Ranked variants of a minibinder against an NlpC/P60 domain-containing protein

The target was an NlpC/P60 domain-containing protein with the sequence: MKWINKYLSCRYEDGARGPEMFDCWGLVREARHLHMGKRLLPSWGHVRNTDPREFTRAYRAEAVHMEVCQPEHGAIAAVMRGHICVHVALVVQAGGRLKILEINPSRGARCLPLSQWKRDHNTVIYYRDRE

The starting minibinder was: SIEEEALAVMDAVSEEALKQADKRKASPRSQRTLKSVLKRLRKDPEFLKQAAIVAKASGPEAVAAFYIQVIITEAEQDGNDDAANLIRDAFENQ

Every structure and outcome described here was computed by structure prediction, and none was measured.

The first candidate changed glutamate 92 to proline in the binder's fifth helix, where the glutamate formed a salt bridge with target Arg53. It scored far below its parent, the starting design, and could not be placed reliably on the target. Proline cannot donate a backbone hydrogen bond, so distortion of the helix may have mattered more than the lost charge.

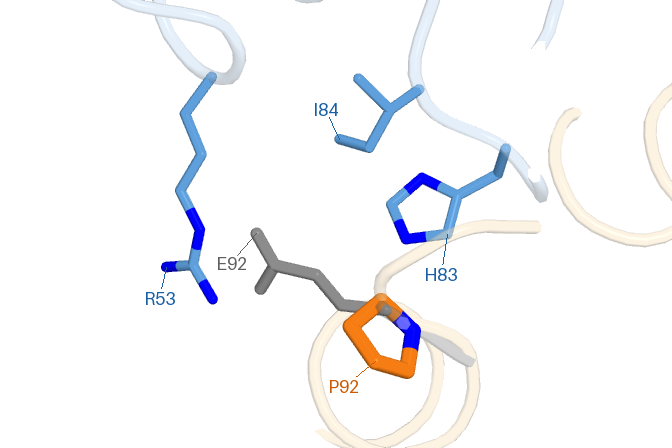
Glutamate 92 to proline, superimposed on the parent's pose, with the old side chain in gray, the new one in orange, and target Arg53, His83 and Ile84 in blue. Only one of the repeated predictions is pictured each time, with dashes for its possible hydrogen bonds; some don't hold up in repeat predictions, and the text doesn't count them.

In the third helix, isoleucine 53 was changed to serine. The isoleucine lay against target Val68 and Cys69, with a backbone hydrogen bond to Gln70. This candidate scored far below the parent. Its position on the target was uncertain, but a small polar serine would plausibly leave that hydrophobic patch poorly covered.

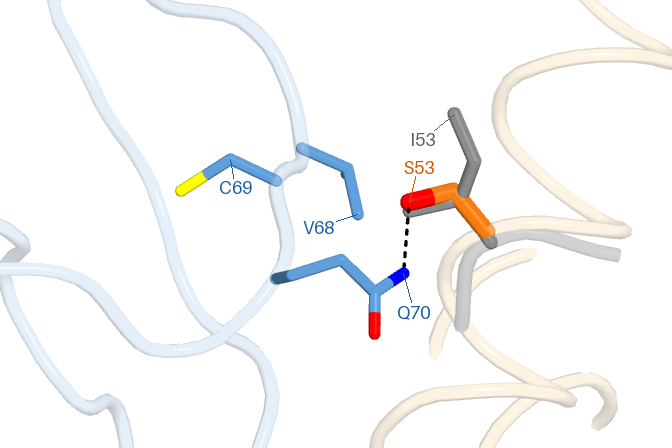
Isoleucine 53 to serine, with target Val68, Cys69 and Gln70.

Glutamate 61 to leucine altered a fourth-helix residue that only grazed target Asn122 and Thr123. The result scored far below the parent. Leucine still brushed Thr123, and so small a change in contacts did not explain the loss.

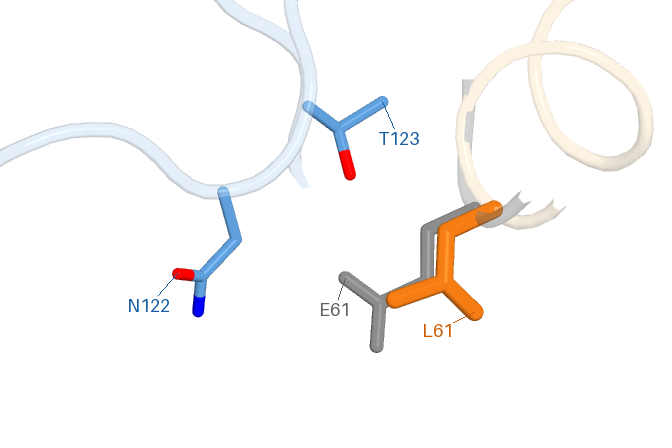
Glutamate 61 to leucine, beside target Asn122 and Thr123.

Next came glutamine 50 to phenylalanine, at a third-helix position resting on target Val68. It scored far below the parent. The ring kept that contact and binder Gln94 now reached target Gly82, but binder Asp89 lost its salt bridge to target Arg53. These distant changes suggested that the bulkier residue had shifted how the binder sat.

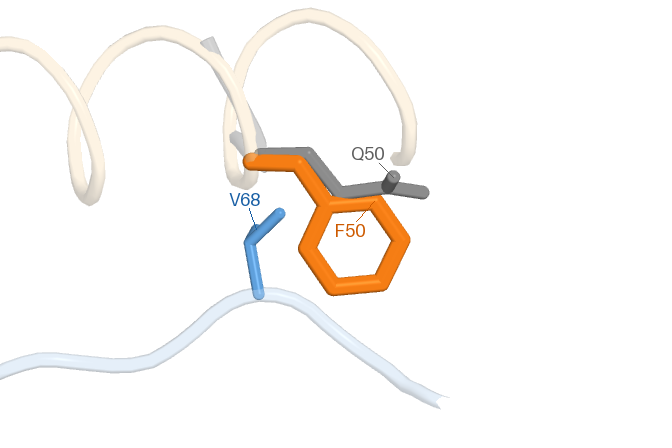
Glutamine 50 to phenylalanine, with target Val68.

Glutamine 50 to tyrosine put a different ring in place of the same contact with target Val68. This candidate scored far below the parent and gave no dependable model of the complex. Together, the two substitutions suggested that the position accommodated a rigid aromatic ring poorly, with or without a hydroxyl.

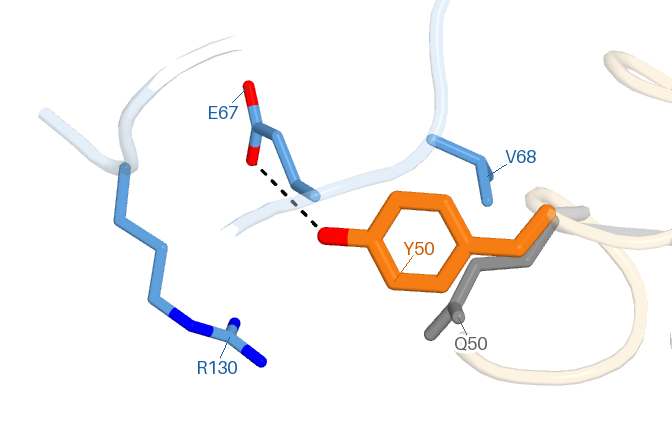
Glutamine 50 to tyrosine, with target Glu67, Val68 and Arg130.

Isoleucine 53 to methionine replaced the branched side chain over target Val68 and Cys69 with a longer, unbranched one. The candidate scored below the parent. Methionine kept both contacts and the backbone hydrogen bond, and also leaned against target Gln70. Its flexibility may have outweighed the added contact, since isoleucine gives up less freedom on settling into place.

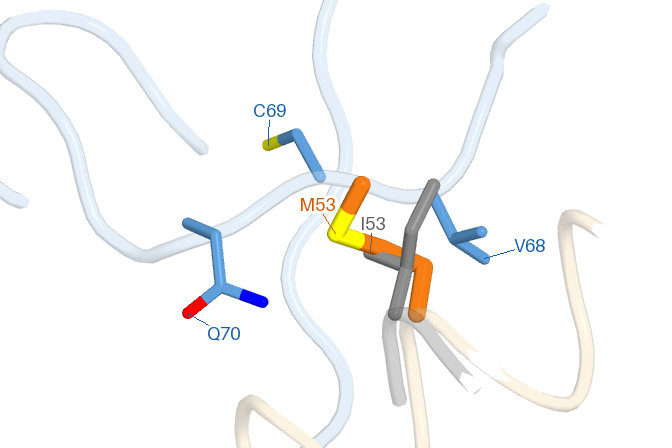
Isoleucine 53 to methionine, with target Val68, Cys69 and Gln70.

A turn further along the third helix, lysine 56, which lay against target Gln70, was changed to leucine. This scored far below the parent. Leucine still met Gln70, but three polar links disappeared: the backbone hydrogen bond from binder Ile53 to target Gln70, the hydrogen bond from binder Gln69 to target Tyr59, and the salt bridge from binder Asp89 to target Arg53. The cost probably came from a wider rearrangement of this particular parent's interface.

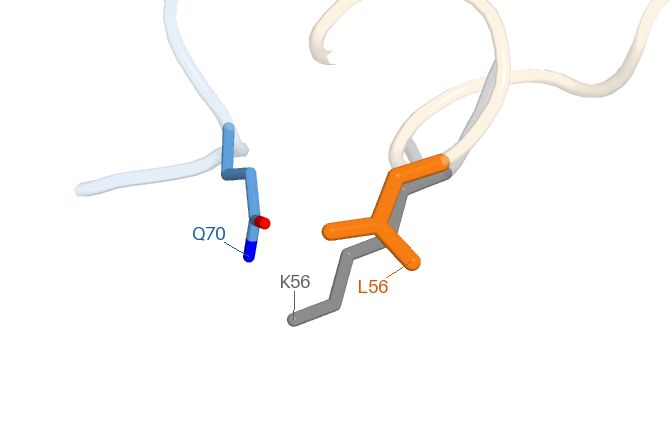
Lysine 56 to leucine, next to target Gln70.

Alanine 57 to asparagine enlarged the neighboring residue, whose methyl group was tucked against target Gln70 and Tyr126. The candidate scored far below the parent, with no trustworthy placement on the target. A likely reading was that the space suited to a methyl could not take a larger, polar amide.

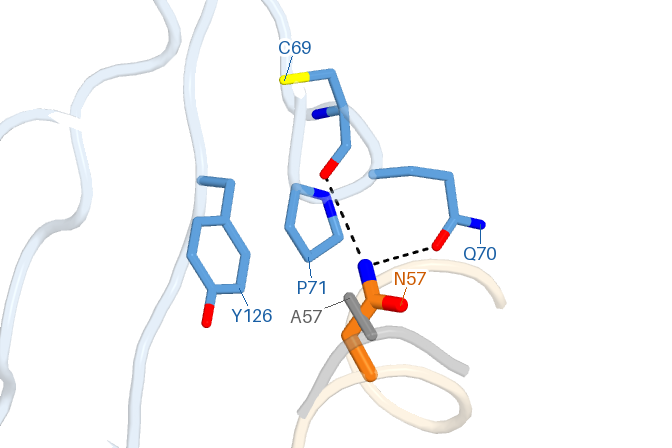
Alanine 57 to asparagine, among target Cys69, Gln70, Pro71 and Tyr126.

In the fourth helix, isoleucine 72 to valine trimmed a side chain in glancing contact with target His83. It scored below the parent. Valine instead just reached target Arg60, while binder Gln69 no longer lay against that arginine. The extra carbon of isoleucine may have helped support the packing around it.

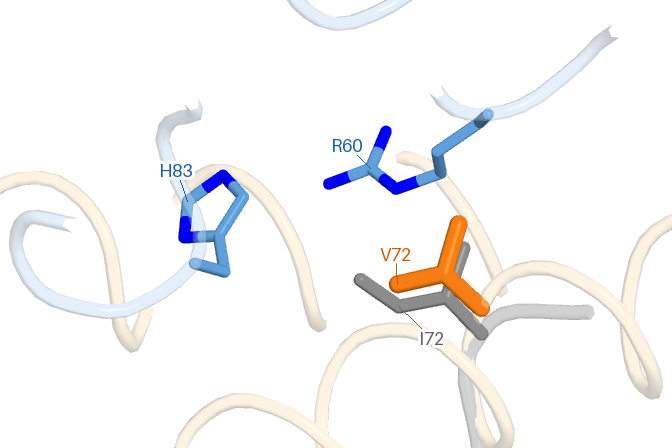
Isoleucine 72 to valine, with target Arg60 and His83.

Phenylalanine 66 to glutamate, also in the fourth helix, replaced a ring that covered target Val68 and Ile125. This candidate scored far below the parent. Glutamate formed a hydrogen bond with target Tyr127, but the ring's contacts were gone, as was the packing of binder Gln69 against target Tyr59. The new bond was probably poor compensation for putting a charge beside two hydrophobic side chains.

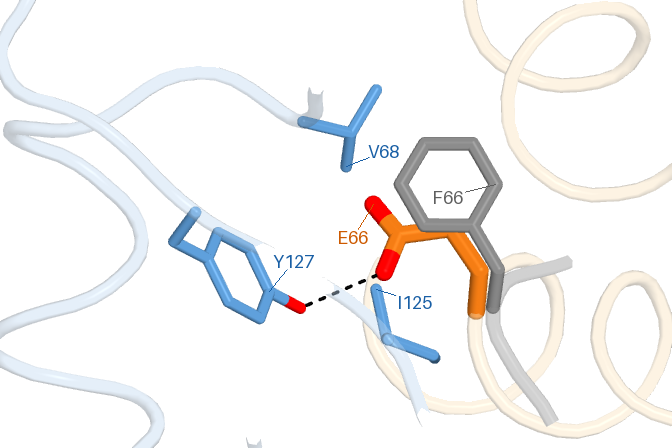
Phenylalanine 66 to glutamate, with target Val68, Ile125 and Tyr127.

Alanine 62 to asparagine changed a fourth-helix residue that skimmed the target strand at Thr123, Val124 and Ile125. It scored far below the parent, and the complex could not be modelled with confidence. Although the alanine touched little, its small size may have been what let the helix approach the strand.

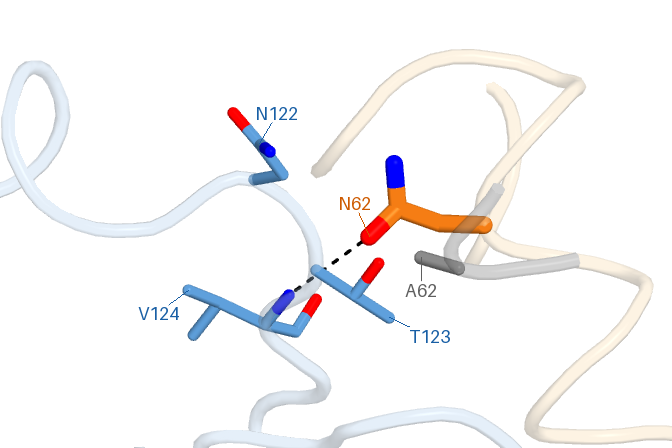
Alanine 62 to asparagine, with target Asn122, Thr123 and Val124.

With the starting design still the parent, lysine 56 was changed to glutamine at its contact with target Gln70. The candidate scored above the parent and took its place. Glutamine lay against the same residue, so the contacts offered no clear explanation, although shedding the positive charge while staying polar may have helped in this setting.

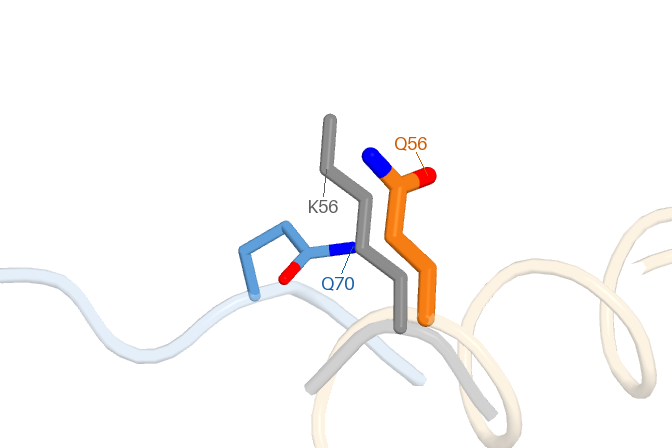
Lysine 56 to glutamine, next to target Gln70.

On that background, glutamine 69 to asparagine shortened a fourth-helix side chain by one methylene. In the parent, the glutamine lay against target Tyr59, Arg60 and Met80 and made hydrogen bonds to Tyr59 and the backbone of His83. The candidate scored far above the parent, and the substitution was carried forward. Asparagine gave up Met80 and the hydrogen bond to Tyr59, kept the other contacts, and added a hydrogen bond to Arg60. Binder Glu92 also settled against target His83. The shorter amide probably fitted better between the target's helix and its His83 loop.

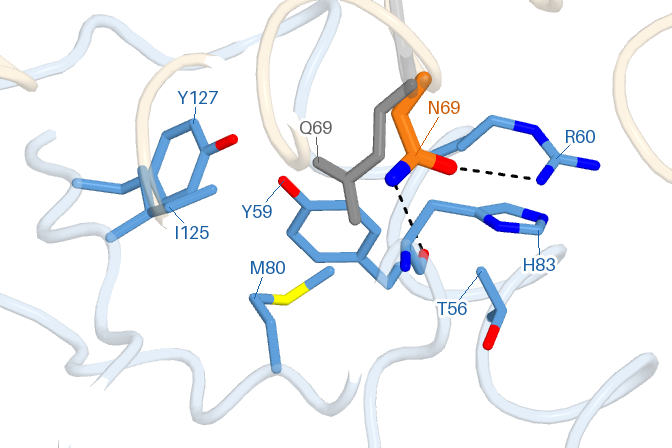
Glutamine 69 to asparagine, with target Thr56, Tyr59, Arg60, Met80, His83, Ile125 and Tyr127.

One helical turn on, threonine 73 was changed to methionine. In this parent the threonine made only marginal contact with target Arg60 and Val64. The substitution scored far below the parent. Methionine made fuller contact with Arg60, so lost packing was not the explanation. The longer side chain may have crowded an arginine that binder Asn69 already engaged.

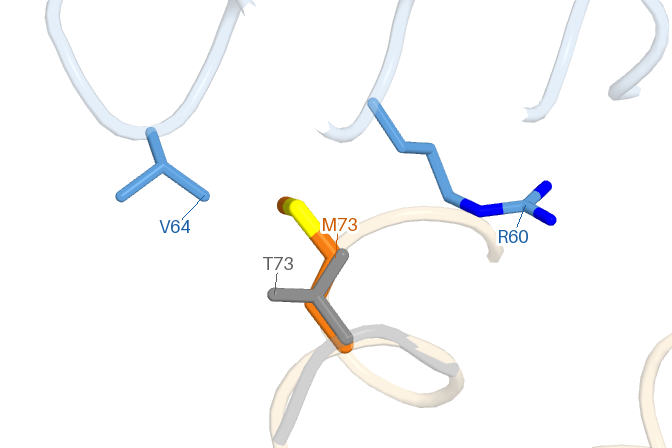
Threonine 73 to methionine, with target Arg60 and Val64.

Arginine 88 to phenylalanine changed a fifth-helix residue that made a backbone hydrogen bond to target His83 and held its positive charge near target Arg53. Scoring above the parent, this candidate became the new one. The backbone bond survived, and the ring nestled against target Arg53, Thr56, His83 and Ile84. Binder Phe91 traded its own backbone hydrogen bond to His83 for packing against it, binder Glu92 drew back from that histidine, and binder Asn69 lost its hydrogen bond to target Arg60. The gain probably combined relief of charge repulsion with new aromatic packing, though one substitution could not separate the two.

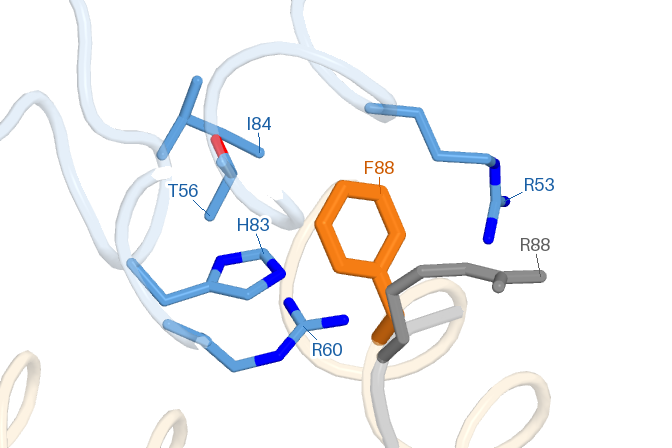
Arginine 88 to phenylalanine, with target Arg53, Thr56, Arg60, His83 and Ile84.

Glutamine 56 to leucine then revisited the third-helix residue lying against target Gln70. It scored about level with the parent, so the glutamine stayed. Leucine kept the contact, and the backbone hydrogen bond to Gln70 passed from binder Ile53 to Ala57. Since leucine had been so costly in the starting design, its effect seemed to depend on the rest of the interface, which Asn69 and Phe88 may have steadied.

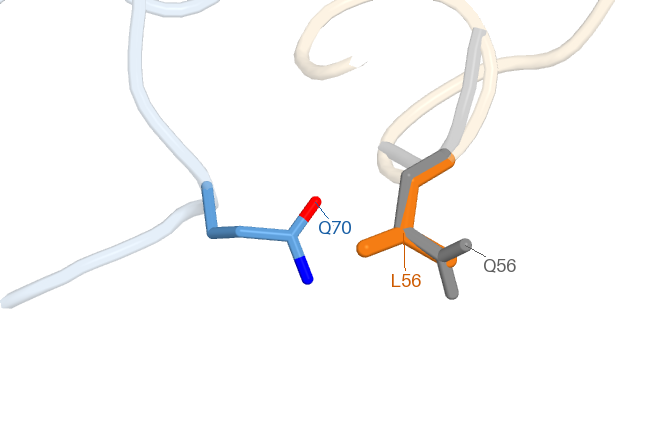
Glutamine 56 to leucine, next to target Gln70.

Glutamate 92 to leucine replaced a fifth-helix residue that by now only brushed target Arg53 and His83. The candidate scored much the same as the parent and was not kept. Leucine rested against target His83 and Ile84 without evident benefit. The charge appeared dispensable in this parent, consistent with the earlier proline having acted mainly through the backbone.

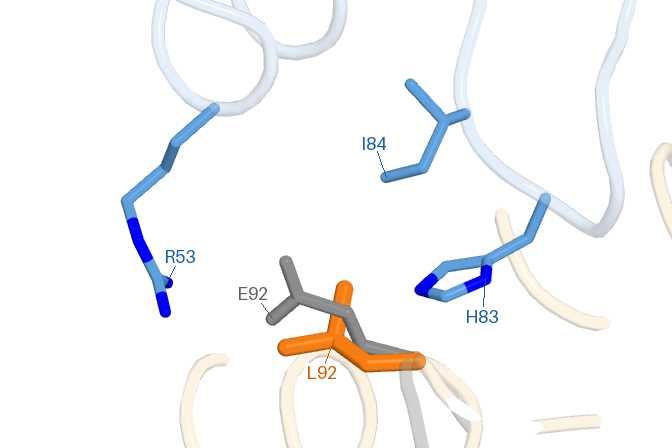
Glutamate 92 to leucine, with target Arg53, His83 and Ile84.

Glutamate 61 to lysine reversed the charge of a fourth-helix residue that scarcely reached target Thr123. It scored on a par with the parent, and the glutamate was retained. Lysine made the same faint contact. Taken with the earlier leucine, this suggested a preference for a polar residue of either charge, although the two substitutions were made in different parents.

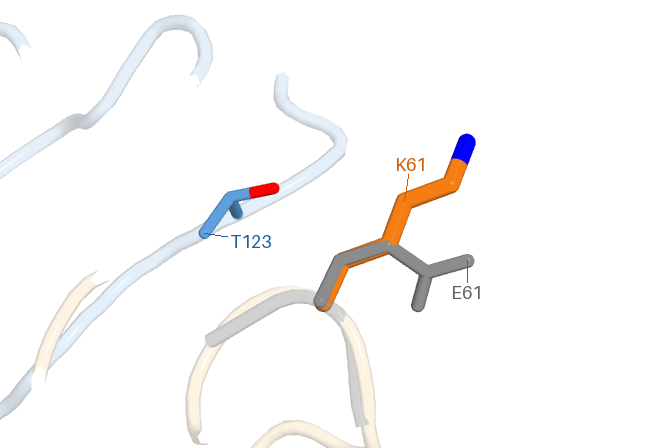
Glutamate 61 to lysine, beside target Thr123.

The best design overall carried lysine 56 to glutamine, glutamine 69 to asparagine and arginine 88 to phenylalanine. It scored far above the starting design, and its interface was predicted with confidence.

Its sequence was: SIEEEALAVMDAVSEEALKQADKRKASPRSQRTLKSVLKRLRKDPEFLKQAAIVAQASGPEAVAAFYINVIITEAEQDGNDDAANLIFDAFENQ

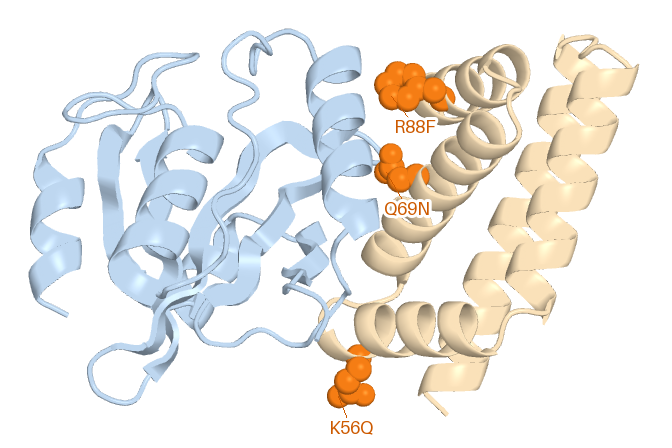
The whole final complex, with the target in pale blue, the binder in pale orange, and the side chains that differ from the start as orange spheres.

Against this target, the predictions favored close hydrophobic cover of Val68 and its surroundings. Binder Gln50, Ile53, Val54 and Phe66 all converged on that valine, with Phe66 also covering target Ile125. Position 53 did best as a branched hydrophobic residue, position 66 preferred its ring to an acid, and position 50 preferred glutamine to either aromatic tried. Small residues were favored at 57 and 62, near where binder Ser58 hydrogen-bonded to the backbone of target Val124. At position 56, an uncharged glutamine suited target Gln70, while leucine was tolerated only in the later background.

Around the target's helix and His83 loop, the predictions favored a short amide at binder position 69, isoleucine over valine at 72, and an aromatic ring at 88. Binder Ile68 and Phe91 also lay against His83, while binder Glu76 and Asp89 paired with target Arg60 and Arg53, respectively. The binder features predicted to be worth avoiding were a positive charge at 88, methionine at 73, leucine at 61, proline at 92, and asparagine in place of the alanines at 57 and 62.